# Changing an antibody Fv against a HicB-like antitoxin

The target was a bacterial protein containing a HicB-like antitoxin domain, and the sequence used may cover only one domain of it.

Target sequence: MKRKKKIKKNIFNYTVIFEPAKEGGFIIHVPALPGCHTQGETLDEAYQMAQDAIYGYIKTLQQMRKEVPIEVGDSIVARIPVKI

The binding site spanned target strands and a neighbouring helix. The binder was an antibody Fv, with its heavy chain (HC) and light chain (LC) each numbered sequentially.

Starting design: VH: QVQLVQSGAEVKKPGASVKVSCKASGYTFTYSIISWVRQAPGQGIEWMGWINPGNGKTNYAQKVQGRVTMTTDRSTSTAYMDLRSLRSDDTAVYYCARYDYYKILGRLYQPSLAVWGQGTTVTVSS VL: DVVMTQSPLSLPVTLGQPASISCRSSQSLVDEFGFNVLNWFQQRPGQSPRRLIYKASTRASGVPDRFSGSGSGTDFTLKISRVEAEDVGFYYCMQGLQGSNTFGGGTKVEIK

Backbone model:
């Protein structure tokens, strides 16, 4: 069986998308971690909340003995116009 | 900006009721629990209870159990605290406050009270 | 139920000097992720409380770096490295781990 587990004492990097909320603040999206959601009132708060949410997500997967998703680092985020 | 805007000051007689409103903006109203606390003149902060706007569940402090009802109106993003059978020792500034959250695989976590309303002074005097 | 004990109740301090406020909980405040779910709030005279510190040591946005939090489990400390005139007011710790909020009794910081 091929081993894909990358859980070590290293720092893992995840792509985070900061979506401005309707009346202020930022909603957090983490593409590699489905079901990981948070937000913050400022960008700095949103960054900290994202770190906490990602940490908790990884700990939950470890407690469930499930594989932790790892980003390979070549993701591209783009805005694509669509004519309707 | 996330804001909690409360209704204005109230003067009541003993035995009456008061209903304080707390209008939320700048976040998804149903995702965060609203906590209600009060502060009597010269005193510390006393927790009264919370309401989850997402499912309507409430949790009331034992001191006010039976006299308090907390409700929400999702269409106006407003939380309400109704305190009945008022006594002089209910004189206080009443605050609503919103929890932070993160949601992990469907579970909601609320680590702190991030945003506070401006307060509503309720005076109970004969 | 969690009991939160703050000391001192009153803290007169000289401008520019450090201040230290203690908070003790009757139960551990460590959650399932290892976070200490302990908050510090500042209430200036005539104002609503504002969050200073959450998770025992994380400064909220816009809070000056002269405020720091430390401690874990049941024993926590808020420090002001150099007290300024605007720091006058009340300070409260609060536990957020249980399904209810429990506040410490408060500490009045004043300039002597």
């Amino acid at each position: 069986m091929k081993r894909k587990k990358k859980i070590k004492k290293n720092i893992f990097n995840y792509t985070v998308i900061f979506e401005p909320a309707k009346e202020g603040g930022f909603i957090i999206h983490v593409p590699a971690l489905p079901g990981c959601h948070t937000q913050g009132e400022t960008l700095d708060e949103a960054y900290q909340m994202a770190q906490d949410a990602i940490y908790g997500y990884i700990k939950t997967l470890q407690q469930m003995r499930k594989e932790v998703p790892i980003e390979v680092g070549d993701s591209i985020v783009a805005r694509i116009p669509v004519k309707i | 900006q996330v804001q909690l805007v409360q209704s204005g000051a109230e003067v009541k007689k003993p035995g009456a009721s008061v209903k304080v409103s707390c209008k939320a903006s700048g976040y998804t109203f149903t995702y965060s629990i609203i906590s209600w606390v009060r502060q009597a003149p010269g005193q510390g902060i006393e927790w009264m209870g919370w309401i989850n706007p997402g499912n309507g569940k409430t949790n009331y402090a034992q001191k006010v159990q039976g006299r308090v009802t907390m409700t929400t109106d999702r269409s106006t993003s407003t939380a309400y605290m109704d305190l009945r059978s008022l006594r002089s020792d209910d004189t206080a500034v009443y605050y609503c406050a919103r929890y932070d959250y993160y949601k992990i695989l469907g579970r909601l976590y609320q680590p702190s009270l991030a945003v506070w309303g401006q307060g509503t002074t309720v005076t109970v005097s004969s | 139920d969690v009991v939160m004990t703050q000391s001192p109740l009153s803290l007169p301090v000289t401008l520019g000097q450090p201040a230290s406020i203690s908070c003790r909980s009757s139960q551990s405040l460590v959650d399932e992720f290892g976070f200490n779910v302990l908050n510090w709030f500042q209430q200036r005279p005539g104002q609503s409380p504002r969050r200073l510190i959450y998770k025992a040591s994380t400064r909220a946005s816009g809070v000056p770096d002269r405020f720091s939090g430390s401690g874990s489990g049941t024993d926590f400390t808020l420090k002001i490295s150099r007290v300024e005139a605007e720091d006058v007011g009340f300070y409260y710790c609060m536990q957020g781990l249980q399904g209810s909020n429990t506040f410490g009794g408060g500490t009045k910081v004043e300039i002597k």

At the start, the third HC loop, CDR-H3, ran along target G35 to Q39 and laid side chains against the helix from M49 to Y57. HC R98, LC R51 and LC K55 formed salt bridges with target E41, E45 and D52, respectively.

Nothing was measured in a lab: all structures and outcomes were computed predictions. Each design was built from and compared with the best so far, called the reference, and its changes were carried forward only where stated.

## Design 1: HC Y101N and LC F35G

When the binder was changed from Y to N at HC position 101 and F to G at LC position 35, it was predicted to bind far less strongly. HC Y101 had hydrogen-bonded to and rested against target T38 and Q39, while LC F35 had covered target D52 and Y55. Removing both rings probably cost much of that surface, although the variant could not be placed reliably.

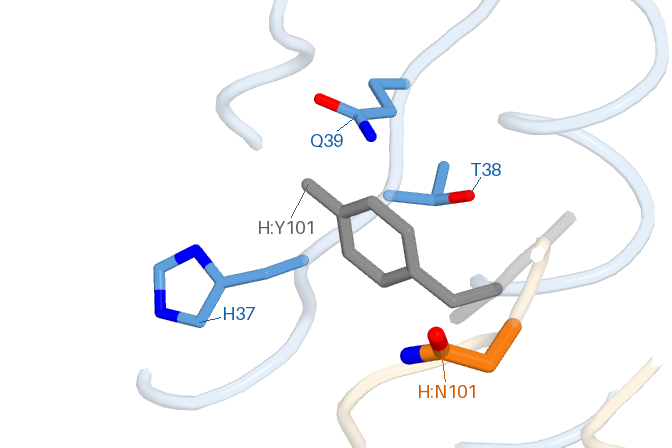
HC Y101N beside target H37, T38 and Q39, with the old side chain in gray, the new one in orange and target residues in blue. Dashes in these pictures mark polar contacts in a single prediction; the discussion ignores those that don't recur across predictions.

## Design 2: HC Y102N and HC I104L

As I read the prediction, Y to N at HC position 102 with I to L at HC position 104 was a large loss for binding. HC Y102 had lain against target M49, D52 and A53, and HC I104 against target G56 and Y57. The new contacts were uncertain, but small, polar asparagine seemed a poor substitute for a ring on this partly nonpolar surface.

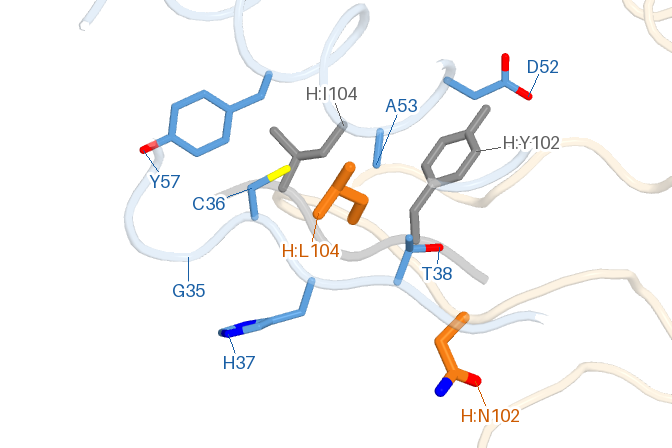
HC Y102N and I104L near target H37, T38, D52, A53 and Y57.

## Design 3: HC D100R and LC K55R

Modelling D to R at HC position 100 with K to R at LC position 55 suggested essentially unchanged binding. HC position 100 traded contact with target M49 for Q39 and G40. LC R55 kept the salt bridge to target D52, as another positive residue could, and added a hydrogen bond to Q48. Packing lost elsewhere may have offset the additions.

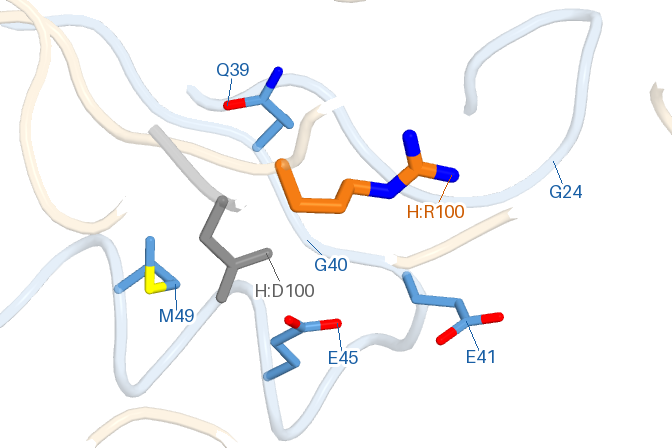
HC D100R near target Q39, G40, E41, E45 and M49.

## Design 4: HC Y102P and HC V115I

The computed outcome of Y to P at HC position 102 and V to I at HC position 115 was a large loss of binding. No dependable complex emerged. Isoleucine only modestly enlarged a side chain touching target E41, whereas proline removed the ring facing the helix and restricted the backbone, making it the likelier cause.

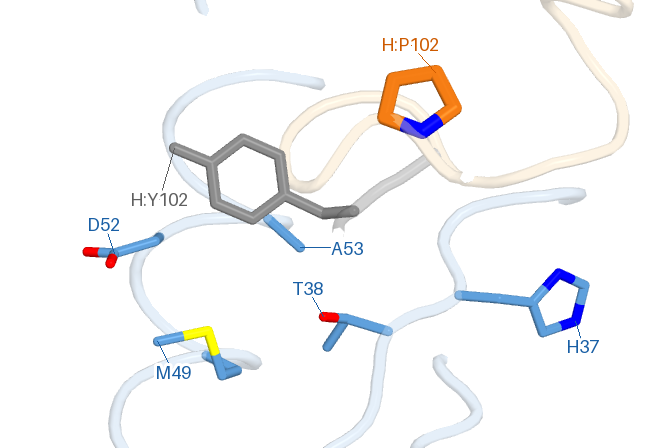
HC Y102P near target T38, M49, D52 and A53.

## Design 5: HC G26N and HC I104F

In the presence of G to N at HC position 26 and I to F at HC position 104, predicted binding appeared diminished. HC G26, in CDR-H1, had only grazed target E23 and G24. Phenylalanine may have fitted poorly against target G56 and Y57, or the loop may have needed glycine's flexibility; the structure was too uncertain to decide.

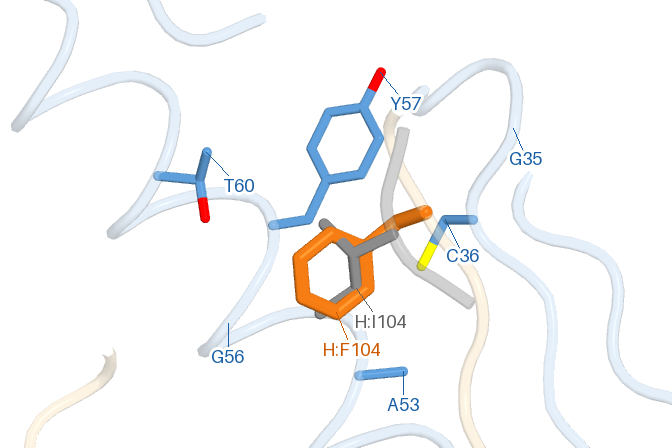
HC I104F near target A53, G56, Y57 and T60.

## Design 6: HC R98H and HC I104L

When changed from R to H at HC position 98 and I to L at HC position 104, the binder was expected to bind much less strongly. Its placement was unresolved. Histidine, shorter and mostly neutral, was unlikely to preserve the salt bridge with target E41, and leucine altered the branching beside target G56 and Y57.

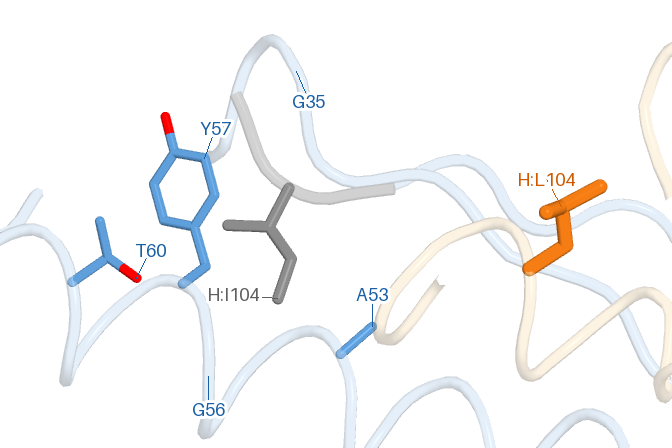
HC I104L, laid onto the earlier design's pose, near target A53, G56, Y57 and T60.

## Design 7: HC Y101T and LC K55Y

Modelling Y to T at HC position 101 with K to Y at LC position 55 suggested far poorer binding. One change removed the ring lying on target T38 and Q39, and the other removed the charge paired with target D52. Either could have mattered, and no trustworthy arrangement was found.

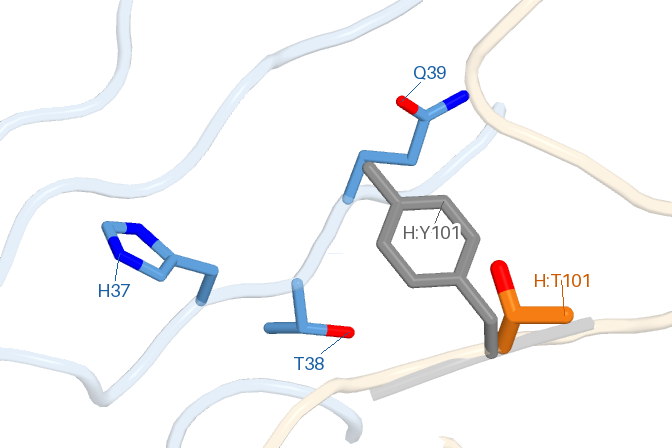
HC Y101T near target H37, T38 and Q39.

## Design 8: HC Y102R and HC I104F

The predicted outcome of Y to R at HC position 102 and I to F at HC position 104 was a large loss of binding. Both positions had faced the helix. The new geometry was uncertain, but burying a charge near target M49 and A53 could explain why this design fell further than design 5, which shared the phenylalanine.

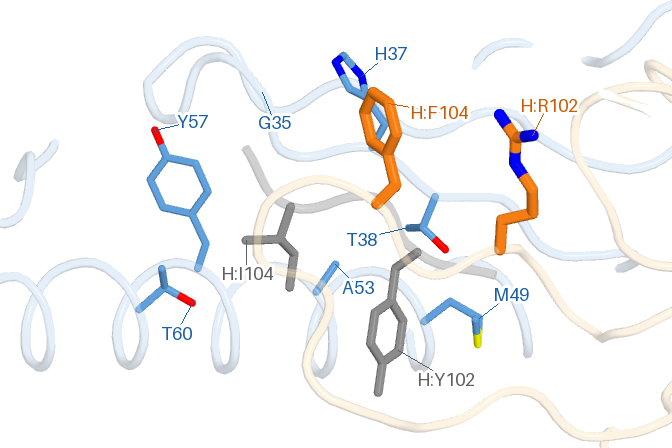
HC Y102R and I104F, laid onto the earlier design's pose, near target T38, M49, A53, Y57 and T60.

## Design 9: HC Y102F and LC Q98G

In the presence of Y to F at HC position 102 and Q to G at LC position 98, predicted binding appeared enhanced. HC F102 kept the contacts with target M49, D52 and A53 and added T38, suggesting that the ring settled better without its hydroxyl. LC position 98 had no consistent target contact before or after, though an indirect effect remained possible. Both changes entered the reference.

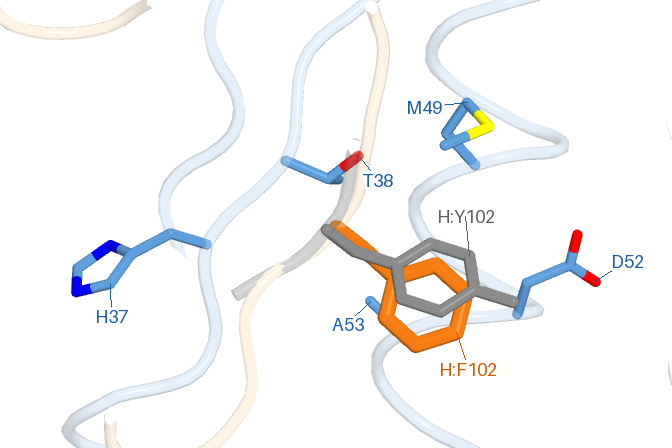
HC Y102F near target T38, M49, D52 and A53.

## Design 10: HC Y99L and LC S61G

When changed from Y to L at HC position 99 and S to G at LC position 61, the binder was predicted to bind far less strongly. HC Y99 had only brushed target Q39, while LC S61 had touched target E45 and made a backbone hydrogen bond to it. With no reliable new structure, these modest contacts did not explain so large a loss.

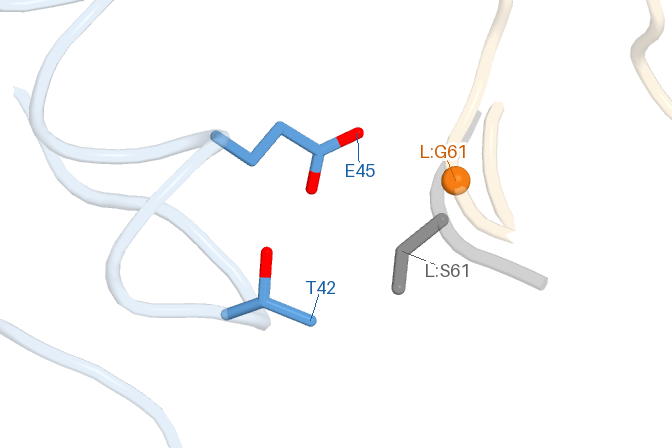
LC S61G near target T42 and E45.

## Design 11: HC G26P and LC F33T

The way I saw it, G to P at HC position 26 with F to T at LC position 33 was a large loss for modelled binding. LC F33, in CDR-L1, had covered target Y55, G56 and K59, a patch threonine was probably too small to span. Proline may also have distorted CDR-H1 near target A21 to G24, but the variant's position was unclear.

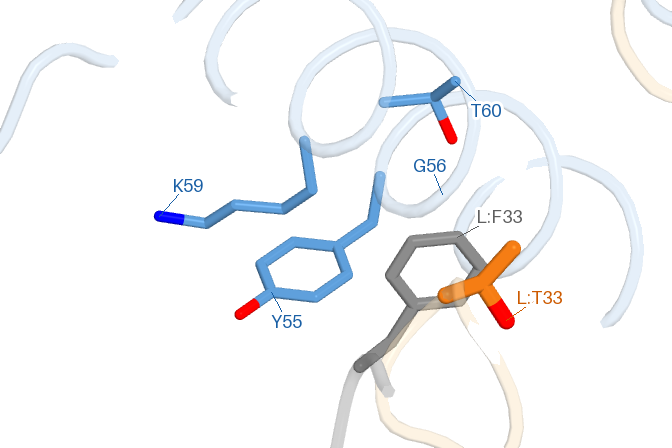
LC F33T near target Y55, G56, K59 and T60.

## Design 12: HC Y27K and HC P111L

Modelling Y to K at HC position 27 with P to L at HC position 111 suggested better binding. Tyrosine had scarcely reached target K22, whereas lysine formed a salt bridge with target E19, and neighbouring HC T28 settled against target A21 and I27. HC position 111 made no consistent contact either way, but replacing proline may have relaxed CDR-H3. Both changes entered the reference.

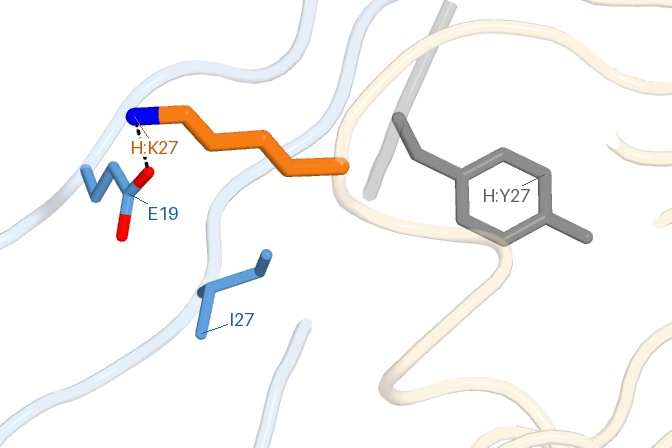
HC Y27K near target E19 and I27, with the old binder laid onto the new pose.

## Design 13: HC K27Y and HC L105F

The computed outcome of K to Y at HC position 27 and L to F at HC position 105 was a loss of binding. HC F105 kept the backbone bond to target G35 and the contact with Y57, and also reached L61. However, the bridge to target E19 and the packing of HC T28 disappeared, perhaps outweighing that addition.

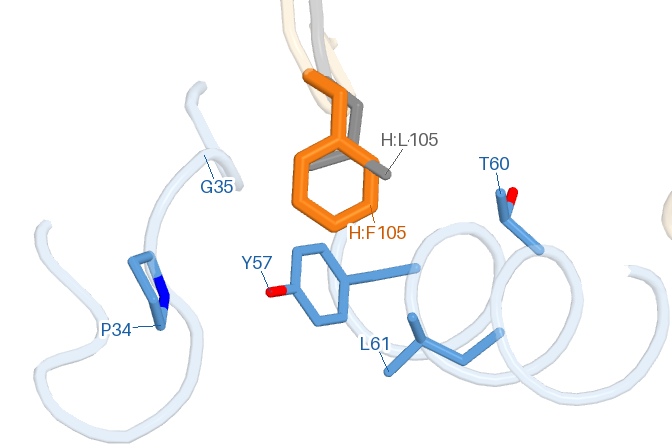
HC L105F near target G35, Y57, T60 and L61.

## Design 14: HC K103R and LC A60P

In the presence of K to R at HC position 103 and A to P at LC position 60, predicted binding appeared diminished. Arginine preserved lysine's backbone bond and packing with target H37. Proline lost alanine's faint contact with target E45 and may have disturbed LC S61, whose backbone bond to E45 vanished. HC F102 also lost target M49, and HC Q110 its hydrogen bond to target D52.

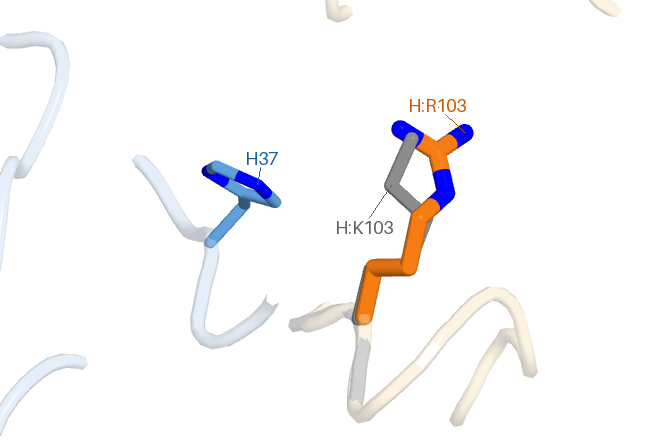
HC K103R beside target H37.

## Design 15: HC K27Y and HC D100S

When changed from K to Y at HC position 27 and D to S at HC position 100, the binder was expected to bind about as strongly. HC D100 had held a negative charge close to target E41 and E45; neutral serine removed it and touched target M49. That relief may have balanced the lost bridge to target E19.

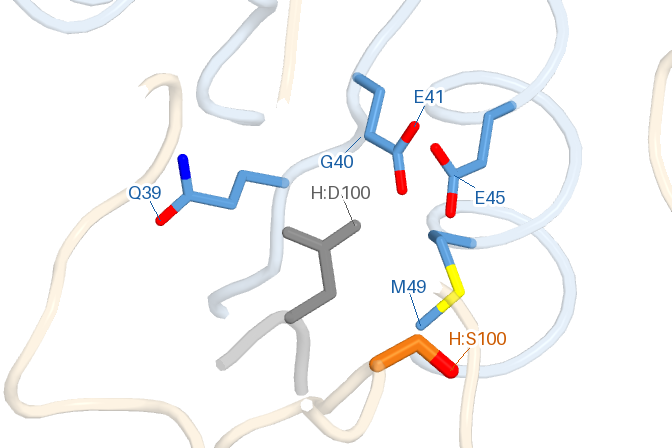
HC D100S near target Q39, E41, E45 and M49.

## Design 16: HC K27Y and HC F102Y

As I read the prediction, K to Y at HC position 27 with F to Y at HC position 102 was a large loss for binding. The bridge to target E19 went again, and HC Y102 kept target D52 and A53 but lost T38 and M49. Designs 13 and 15 had shared HC Y27 and fared better, which pointed to a cost from the hydroxyl at HC position 102.

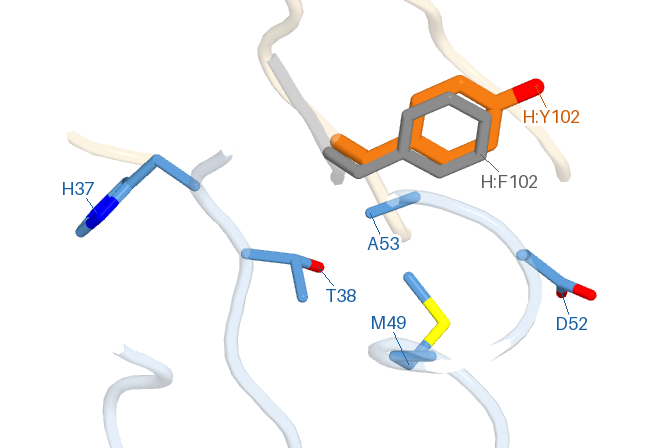
HC F102Y near target T38, M49, D52 and A53.

## Design 17: HC D100N and HC L105F

Modelling D to N at HC position 100 with L to F at HC position 105 suggested better binding. Asparagine, a neutral hydrogen-bond donor, bonded to target E41 and E45, which aspartate had probably repelled, and also rested against Q39. HC F105 retained the backbone bond to target G35 and spread across Y57, T60 and L61. Their separate contributions were unknown, and both entered the reference.

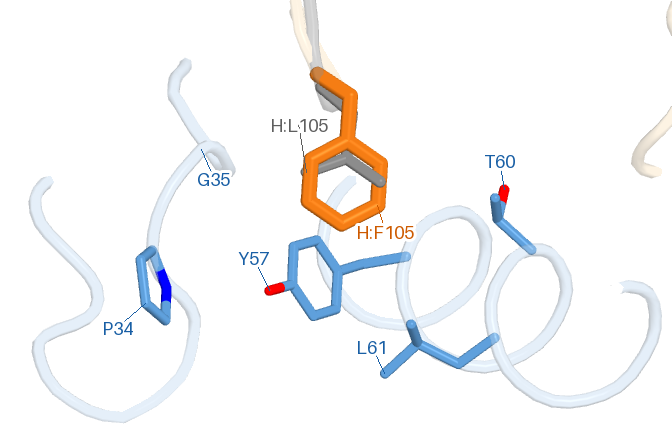
HC L105F near target P34, G35, Y57, T60 and L61.

## Design 18: HC K27Y and HC K103S

The predicted outcome of K to Y at HC position 27 and K to S at HC position 103 was no real change in binding. In this reference HC K27 no longer held a consistent target contact, and tyrosine made none. HC S103 lost packing against target H37 but kept the backbone bond, which seemed to be what mattered. The reference stayed unchanged.

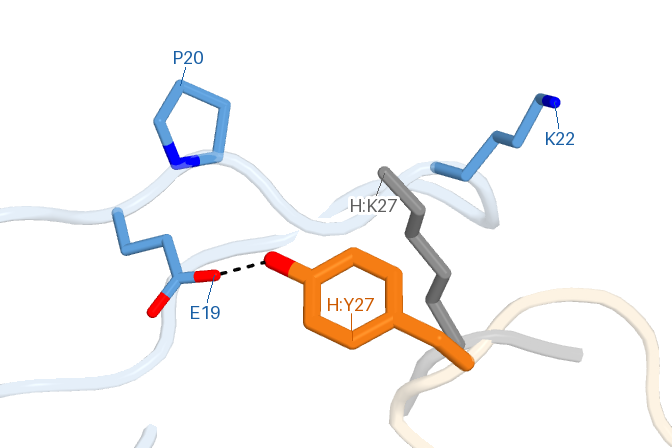
HC K27Y near target E19, P20 and K22.

## The resulting binder

Design 17 was the best overall, with a confidently modelled interface and far better predicted binding than the start. It carried HC Y27K, D100N, Y102F, L105F and P111L, together with LC Q98G.

Final sequence: VH: QVQLVQSGAEVKKPGASVKVSCKASGKTFTYSIISWVRQAPGQGIEWMGWINPGNGKTNYAQKVQGRVTMTTDRSTSTAYMDLRSLRSDDTAVYYCARYNYFKIFGRLYQLSLAVWGQGTTVTVSS VL: DVVMTQSPLSLPVTLGQPASISCRSSQSLVDEFGFNVLNWFQQRPGQSPRRLIYKASTRASGVPDRFSGSGSGTDFTLKISRVEAEDVGFYYCMQGLGGSNTFGGGTKVEIK

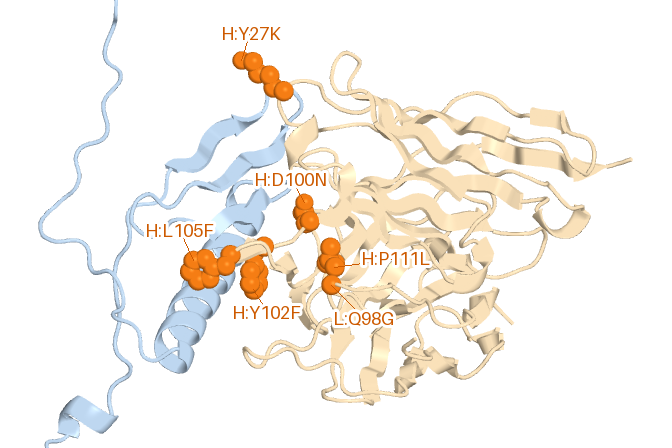
The whole final complex, with the target in pale blue, the binder in pale orange and side chains that differ from the start as orange spheres.

## What the target wanted from a binder

The predictions favored a CDR-H3 that made backbone hydrogen bonds through HC positions 101, 103 and 105 and presented nonpolar side chains to the helix. The preferred HC combination was tyrosine at 101, phenylalanine at 102, isoleucine at 104 and phenylalanine at 105, the last helping only in the design that also carried HC N100. Aromatic LC F33 and F35 covered more of the helix.

Around target E41, E45 and D52, the predictions favored a neutral donor at HC position 100 and the positive charges of HC R98, LC R51 and LC K55. The side chains at HC positions 27 and 103 seemed less important in the final setting.

Because changes came in pairs, each preference remained an inference. On that footing, the predictions argued against shrinking the contacting rings, reshaping HC I104, removing the central salt bridges, leaving an acid at HC position 100, disturbing LC positions 60 and 61, or placing a polar residue, a charge or proline at HC position 102.